# A Minibinder Interface on a DUF6188 Protein

The target is a DUF6188 family protein from Curtobacterium, possibly a single domain of it. Its site combines strands with neighboring loops, and an 84-residue minibinder meets it with two strands and loops of its own.

Target sequence: MAEVSVEDVPLRLAGETVDAIWVDHMLRLLFSSGATVGLECPFTFGASADSSNVFDPDGDKAALAPLLRLHTVSATKAFVKGSVLTIEFADGAYLSAGPDPAFESWHYTGPETPPNRIIIMPGGDPAIWLQEAE

Starting binder: SELERVLPRMQASLPELAAELAAAGQPVLLKVYLGRRGGFKVLFAPAEPSDRVDAERVKDHIRRYMRERFGVDVVVLGPNDPHR

Backbone model:
């Protein structure tokens, strides 16, 4: 697949509601369209950009409880800049996930069939799958 | 670690592997990295959106190549595989 800039990939998240939150070694947000966002490394989350903390999906699971506020909330904006994913939510909540030098950090799977995907590899280099782009 | 020392050599081998796959009628783009749990992941996608590849043949070829060349087992993920 030819690589495009990750910053230009349209994320099919705006207007979609978080239907489920899945936590195992990573935290996933499952959106109403079928799109998913997976977070494997520490990420930033809070009630606003100014009031946020760092959360480790592979750390103490009880510490992730504040993320549960997102269930039933819609994303209003989502974008990638410099391999940093930002999602803004209708209740004002703010989530940001950046690259990690040692580990894959976050991934996006779109609702398309077959899905468009972004996987941020160690060091921030993206793998982009655009199977519907002809 | 030993895996971290092998990774650059695996990354450098990807053009040869992609050429082998293309010669076998399976043109793909490849990426390889070390996953969080210490194993290698190899990602592939068709080289062009219109290319058709046999995913199981591609996976088998990649696994064989990595085993023979580097002595390692790899997780191979194509565009339709769940990310893990």
């Amino acid at each position: 697949m030819a690589e495009v800039s990750v910053e230009d990939v349209p994320l099919r998240l705006a207007g979609e509601t978080v239907d489920a939150i899945w936590v195992d070694h990573m935290l996933r947000l499952l959106f109403s369209s079928g799109a998913t966002v997976g977070l494997e490394c520490p990420f930033t989350f809070g009630a606003s950009a100014d009031s946020s903390n760092v959360f480790d999906p592979d750390g103490d699971k009880a510490a992730l409880a504040p993320l549960l506020r997102l269930h039933t909330v819609s994303a209003t904006k989502a974008f990638v800049k410099g391999s940093v994913l930002t999602i803004e939510f209708a209740d004002g909540a703010y989530l940001s996930a950046g690259p990690d030098p040692a580990f894959e950090s976050w991934h996006y799977t779109g609702p398309e069939t077959p899905p468009n995907r972004i996987i941020i590899m160690p060091g921030g280099d993206p793998a982009i799958w655009l199977q519907e782009a002809e | 670690s030993e895996l971290e020392r092998v990774l650059p050599r695996m990354q450098a081998s990807l053009p040869e592997l992609a050429a082998e796959l293309a010669a076998a009628g399976q043109p793909v783009l490849l990426k390889v990295y070390l996953g969080r749990r210490g194993g290698f992941k190899v990602l592939f996608a068709p080289a062009e959106p219109s290319d058709r590849v046999d995913a199981e043949r591609v996976k088998d070829h990649i696994r064989r190549y990595m085993r023979e060349r580097f002595g390692v087992d790899v997780v191979v993920l194509g565009p339709n595989d769940p990310h893990r």

Nothing here is measured: all structures and effects on binding are model predictions. Each step makes one substitution in the incumbent, the best binder so far.

## The binder's loops and second strand

Step 1 makes R37T, replacing a loop arginine that rests against the target's H25. Predicted binding is about the same, and the incumbent stays. Threonine keeps no steady contact, suggesting that the arginine's packing contributes little.

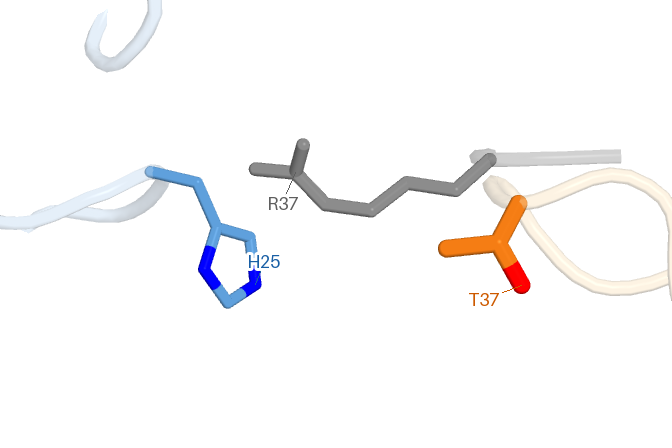
R37T near the target's H25, with the old side chain gray, the new one orange and target residues blue. Only one of the repeated predictions is pictured each time, with dashes for its possible hydrogen bonds; the text counts only contacts that most of the models share.

Step 2 tries H83L near the binder's C terminus. The histidine hydrogen-bonds to the target's E40 and E104, packs on H107 and I119, and makes a backbone hydrogen bond to R28. Predicted binding is stronger, and H83L is carried forward. Leucine gives up the bonds to the glutamates, keeps the rest and adds packing on R117. Nonpolar contact probably suits this spot better than hydrogen bonds that must compete with water.

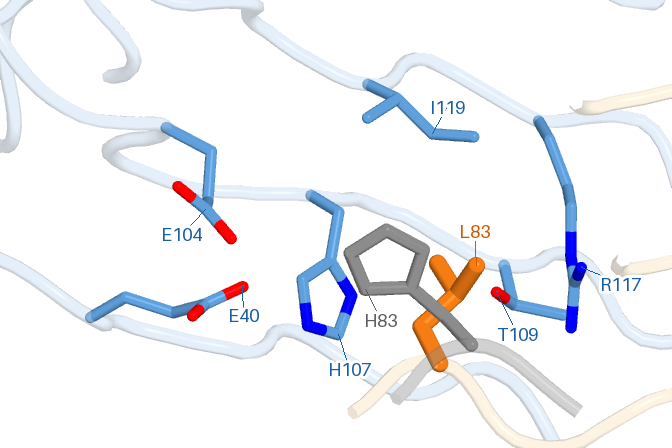
H83L among the target's E40, E104, H107, R117 and I119.

In step 3, F44L changes a second-strand residue that only grazes the target's W129. The variant is superior by the score and becomes the incumbent. L44 makes a backbone hydrogen bond to W129, while the binder's L43 gains packing on the target's M121. The smaller side chain may let the strand settle closer.

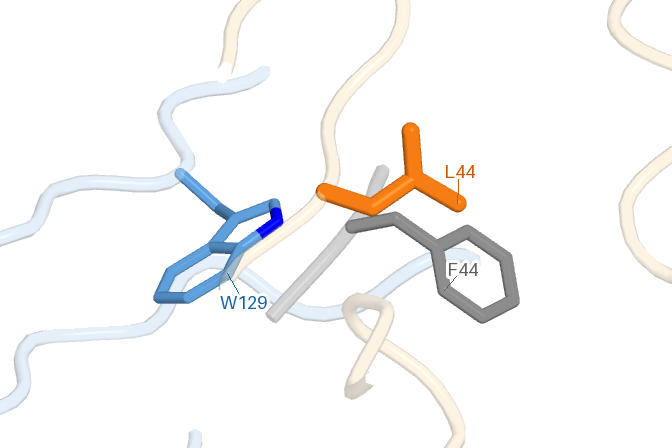
F44L beside the target's W129.

Step 4, P79D, replaces a loop proline that lies on the target's W129 and bonds through its backbone to R117. Predicted binding is essentially unchanged, so proline remains. Aspartate preserves both contacts and also touches P115, evidently without net benefit.

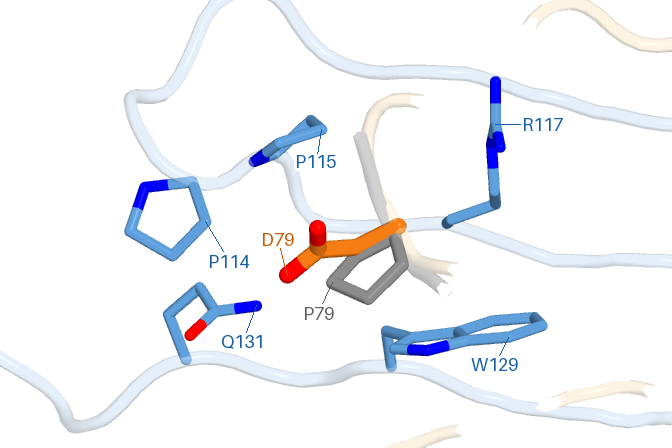
P79D with the target's P115, R117 and W129.

## Around the target's E40 and E104

The substitution in step 5 is R36P. This loop arginine packs on the target's F103 and hydrogen-bonds to the backbone of E40, while its own backbone bonds to E104. The variant is far inferior by the score and is discarded. The model cannot place it confidently on the target. Proline lacks both the long side chain and a backbone NH, and may also distort the loop.

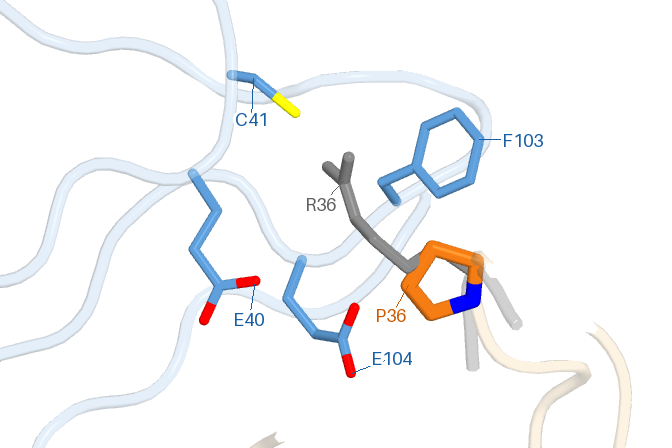
R36P near the target's E40, F103 and E104.

Step 6 applies L83H, returning histidine to where leucine contacts the target's H107, R117 and I119. Predicted binding is much weaker, and leucine stays. Histidine hydrogen-bonds to E40 and H107 but loses the R117 packing, and the binder's R36 loses its backbone bond to E104. New polar contacts elsewhere do not appear to compensate, which agrees with step 2.

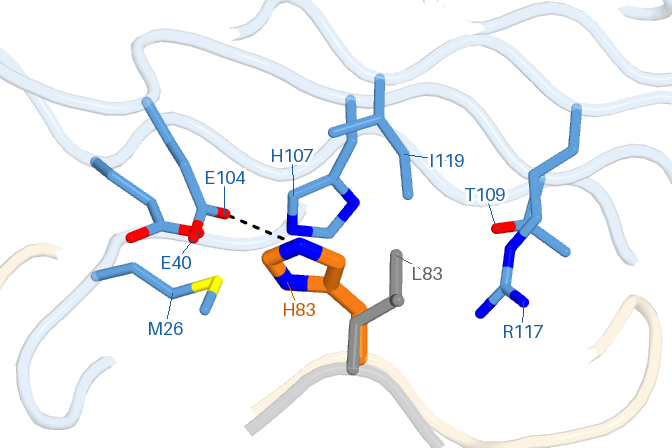
L83H among the target's E40, H107, R117 and I119.

## Around the target's N terminus and loops

Step 7 introduces L29F in the first strand, where leucine touches the target's M1. The result is inferior by the score and is not kept. Phenylalanine finds no stable contact, perhaps because its rigid ring fits less well than leucine.

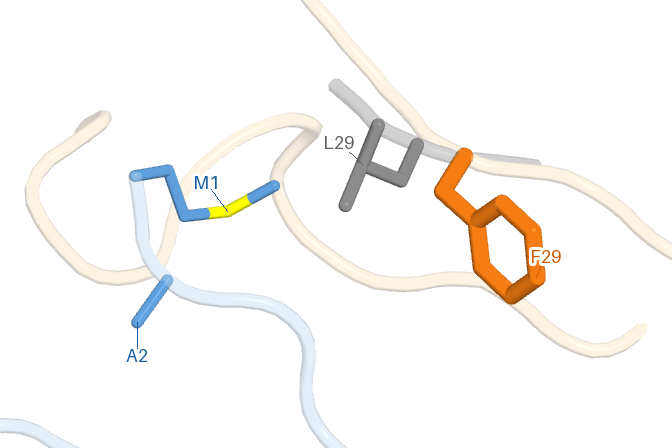
L29F near the target's M1 and A2.

Step 8 makes P79E, again replacing the proline that contacts the target's W129 and R117. Predicted binding is stronger, giving a new incumbent. Glutamate retains those contacts and packs on both P114 and P115. No salt bridge appears, and aspartate carried the same charge, so the extra reach is the likelier explanation.

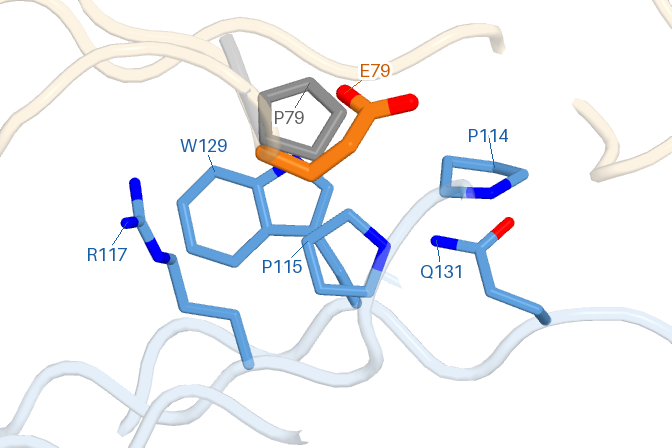
P79E with the target's P114, P115, R117 and W129.

In step 9, R37H replaces the arginine that now both packs on and hydrogen-bonds to the target's H25. The designs are about level by the score, so arginine is retained. Histidine only brushes H25, again suggesting that this contact is dispensable.

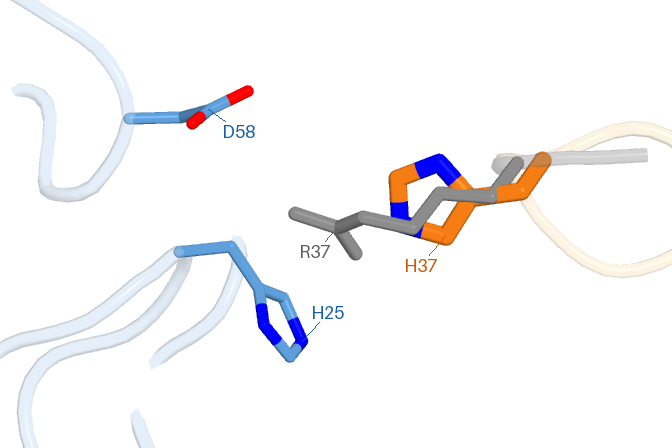
R37H near the target's H25 and D58.

## The second strand and the C-terminal loop

Step 10 tests L43F at a strand leucine lying against the target's I119, M121 and W129. Predicted binding is far weaker, and the variant is dropped. The ring contacts A127, I128 and W129, leaving I119 and M121, while the binder's A45 loses W129. Although hydrophobic, phenylalanine seems to have the wrong shape for this patch.

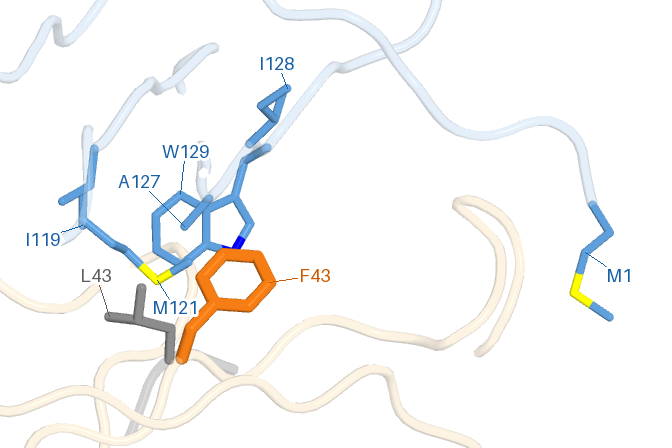
L43F among the target's I119, M121, A127, I128 and W129.

Step 11, N80F, alters a loop asparagine in only faint contact with the target's P114, P115 and R117. By the score it is far inferior, so asparagine stays. Phenylalanine packs on both prolines, but the binder's K31 loses its salt bridge to the target's D125, and the binder's R36 loosens from E104. The added bulk may shift the whole binder.

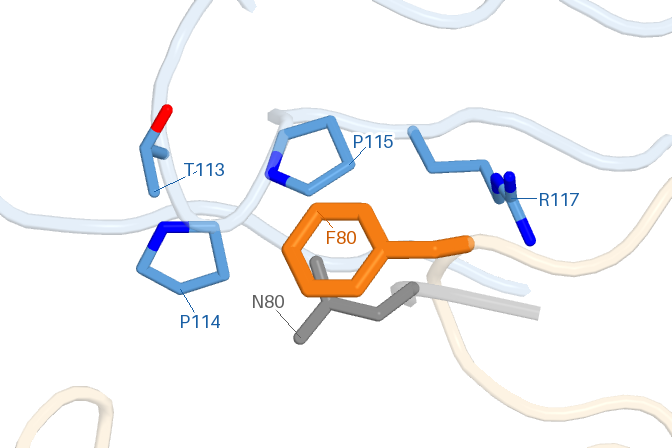
N80F beside the target's P114, P115 and R117.

Step 12 makes L83N at the leucine that packs on the target's H107, R117 and I119 and bonds to R28. Predicted binding is much weaker, and the incumbent stands. Asparagine keeps only the H107 contact. It resembles leucine in size, so polarity is the probable cause.

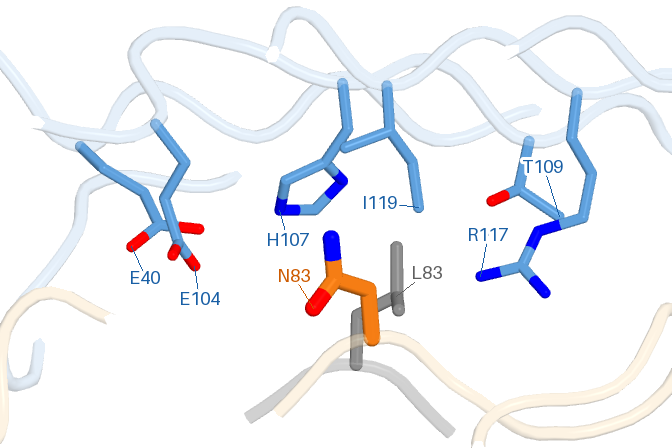
L83N among the target's H107, R117 and I119.

Step 13 brings A45R to a strand alanine touching the target's M1 and W129. Predicted binding is weaker, and alanine is kept. Arginine holds W129 and hydrogen-bonds to the backbone of I128, but loses M1. The binder's R84 also comes close to the target's R28, where like charges may repel.

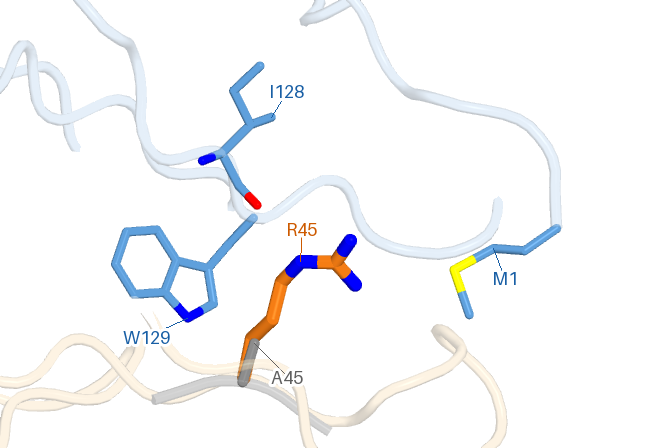
A45R with the target's M1, I128 and W129.

In step 14, L44R changes the residue whose backbone bonds to the target's W129. The variant is far inferior by the score and is set aside. That bond survives, but the binder's E79 loses its bond to the target's R117, and the binder's R36 loses contacts with E104. Local contacts do not explain this result; a long, charged side chain may disturb how the strand sits.

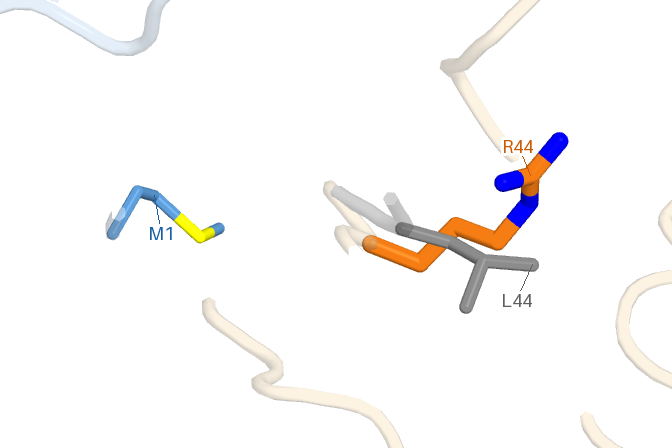
L44R near the target's M1.

## The first strand and the loop after it

Step 15 tries G35E at a strand glycine that just reaches the target's E104. Predicted binding is far weaker, so glycine remains. The new carboxylate lies close to that of E104, and the binder's adjacent R36 loses contacts there. Repulsion is a likely cause, perhaps with crowding.

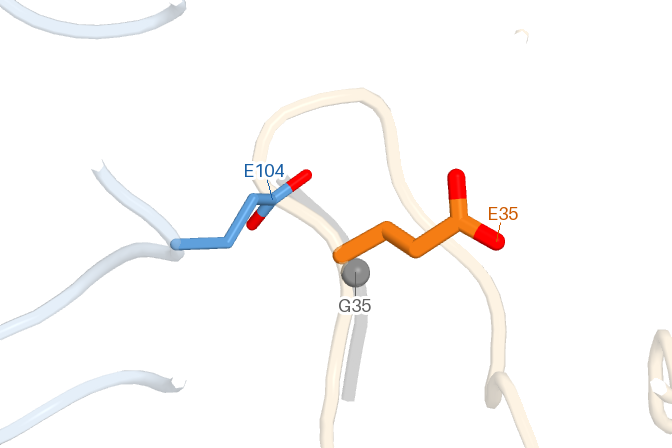
G35E beside the target's E104.

Step 16 is L29E, at the leucine resting on the target's M1. This design is far inferior by the score and goes no further. Glutamate makes no lasting contact, and the salt bridge from the binder's K31 to the target's D125 disappears. As phenylalanine also fares poorly, both shape and nonpolar character probably matter here.

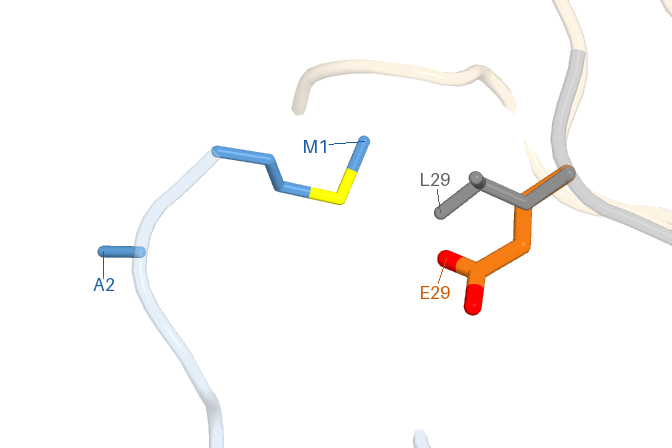
L29E near the target's M1 and A2.

Step 17 makes K31W. This strand lysine packs on the target's M1 and M121, forms the salt bridge with D125 and hydrogen-bonds to the backbone of P126. Predicted binding is weaker, and lysine stays. Tryptophan packs on M121 and A127 but makes neither polar interaction. Lysine seems well matched because it offers both a nonpolar stem and a charged tip.

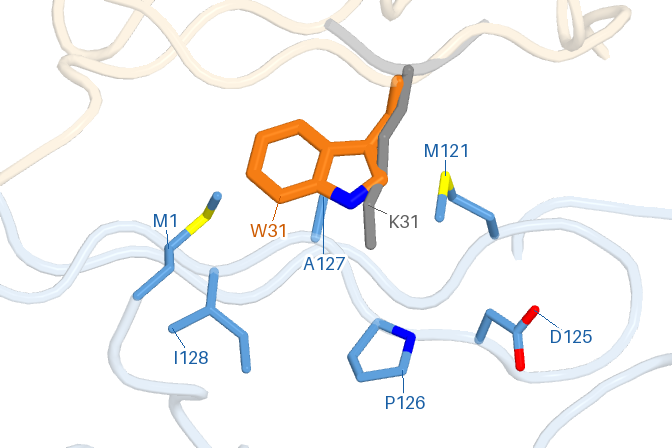
K31W among the target's M1, M121, D125, P126 and A127.

Step 18, R36E, reverses the charge of an arginine that packs on the target's E40, F103 and E104 and hydrogen-bonds to the backbone of both glutamates. The variant is far inferior by the score and is not adopted. The model yields no reliable bound arrangement. Glutamate cannot donate arginine's side-chain hydrogen bonds and would probably be repelled by this acidic patch.

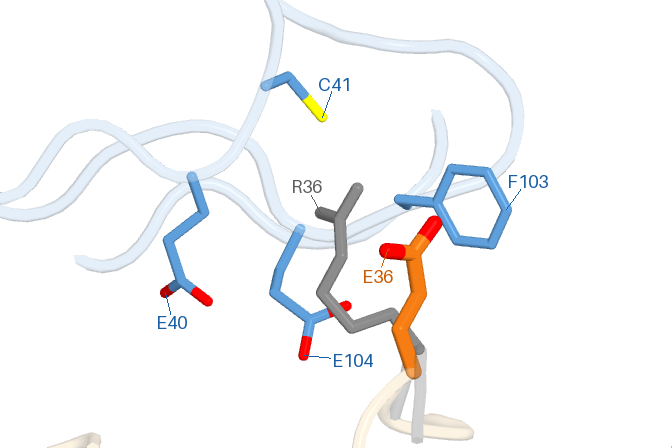
R36E laid onto the incumbent's pose, with the target's E40, F103 and E104.

## The whole interface

The best design comes from step 8 and combines H83L, F44L and P79E. Its predicted binding is far stronger than that of the starting design, and its interface is modelled with confidence.

Final binder: SELERVLPRMQASLPELAAELAAAGQPVLLKVYLGRRGGFKVLLAPAEPSDRVDAERVKDHIRRYMRERFGVDVVVLGENDPLR

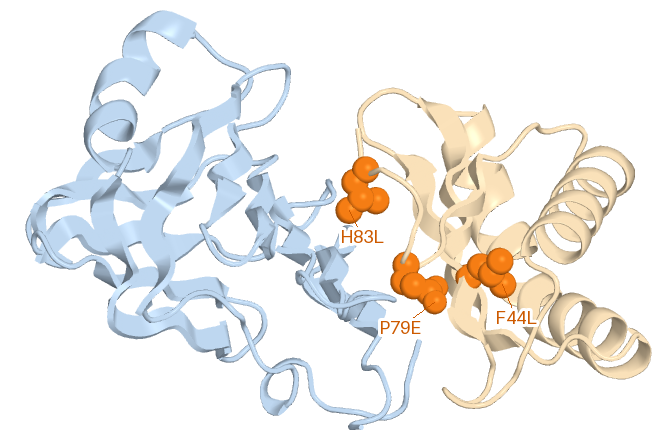
The final complex, with the target pale blue, the binder pale orange and side chains that differ from the start as orange spheres.

The predictions favor leucine at binder position 83, against the target's H107, R117 and I119, and at 43, against I119, M121 and W129. Leucine is also preferred at 29 and 44, with a small residue at 45. The binder's R36 suits the acidic patch at the target's E40 and E104, and its K31 complements D125. At binder position 79, glutamate has the length to reach the target's P114, whereas position 37 tolerates both replacements tried.

The same predictions argue against aromatic bulk at binder positions 29, 31, 43, 44 and 80, polar residues at 83, arginine at 44 or 45, glutamate at 29, 35 or 36, and proline at 36. They also caution against judging a substitution by one new contact: a salt bridge from the binder's K41 to the target's E104 appears in many of the designs predicted to bind more weakly.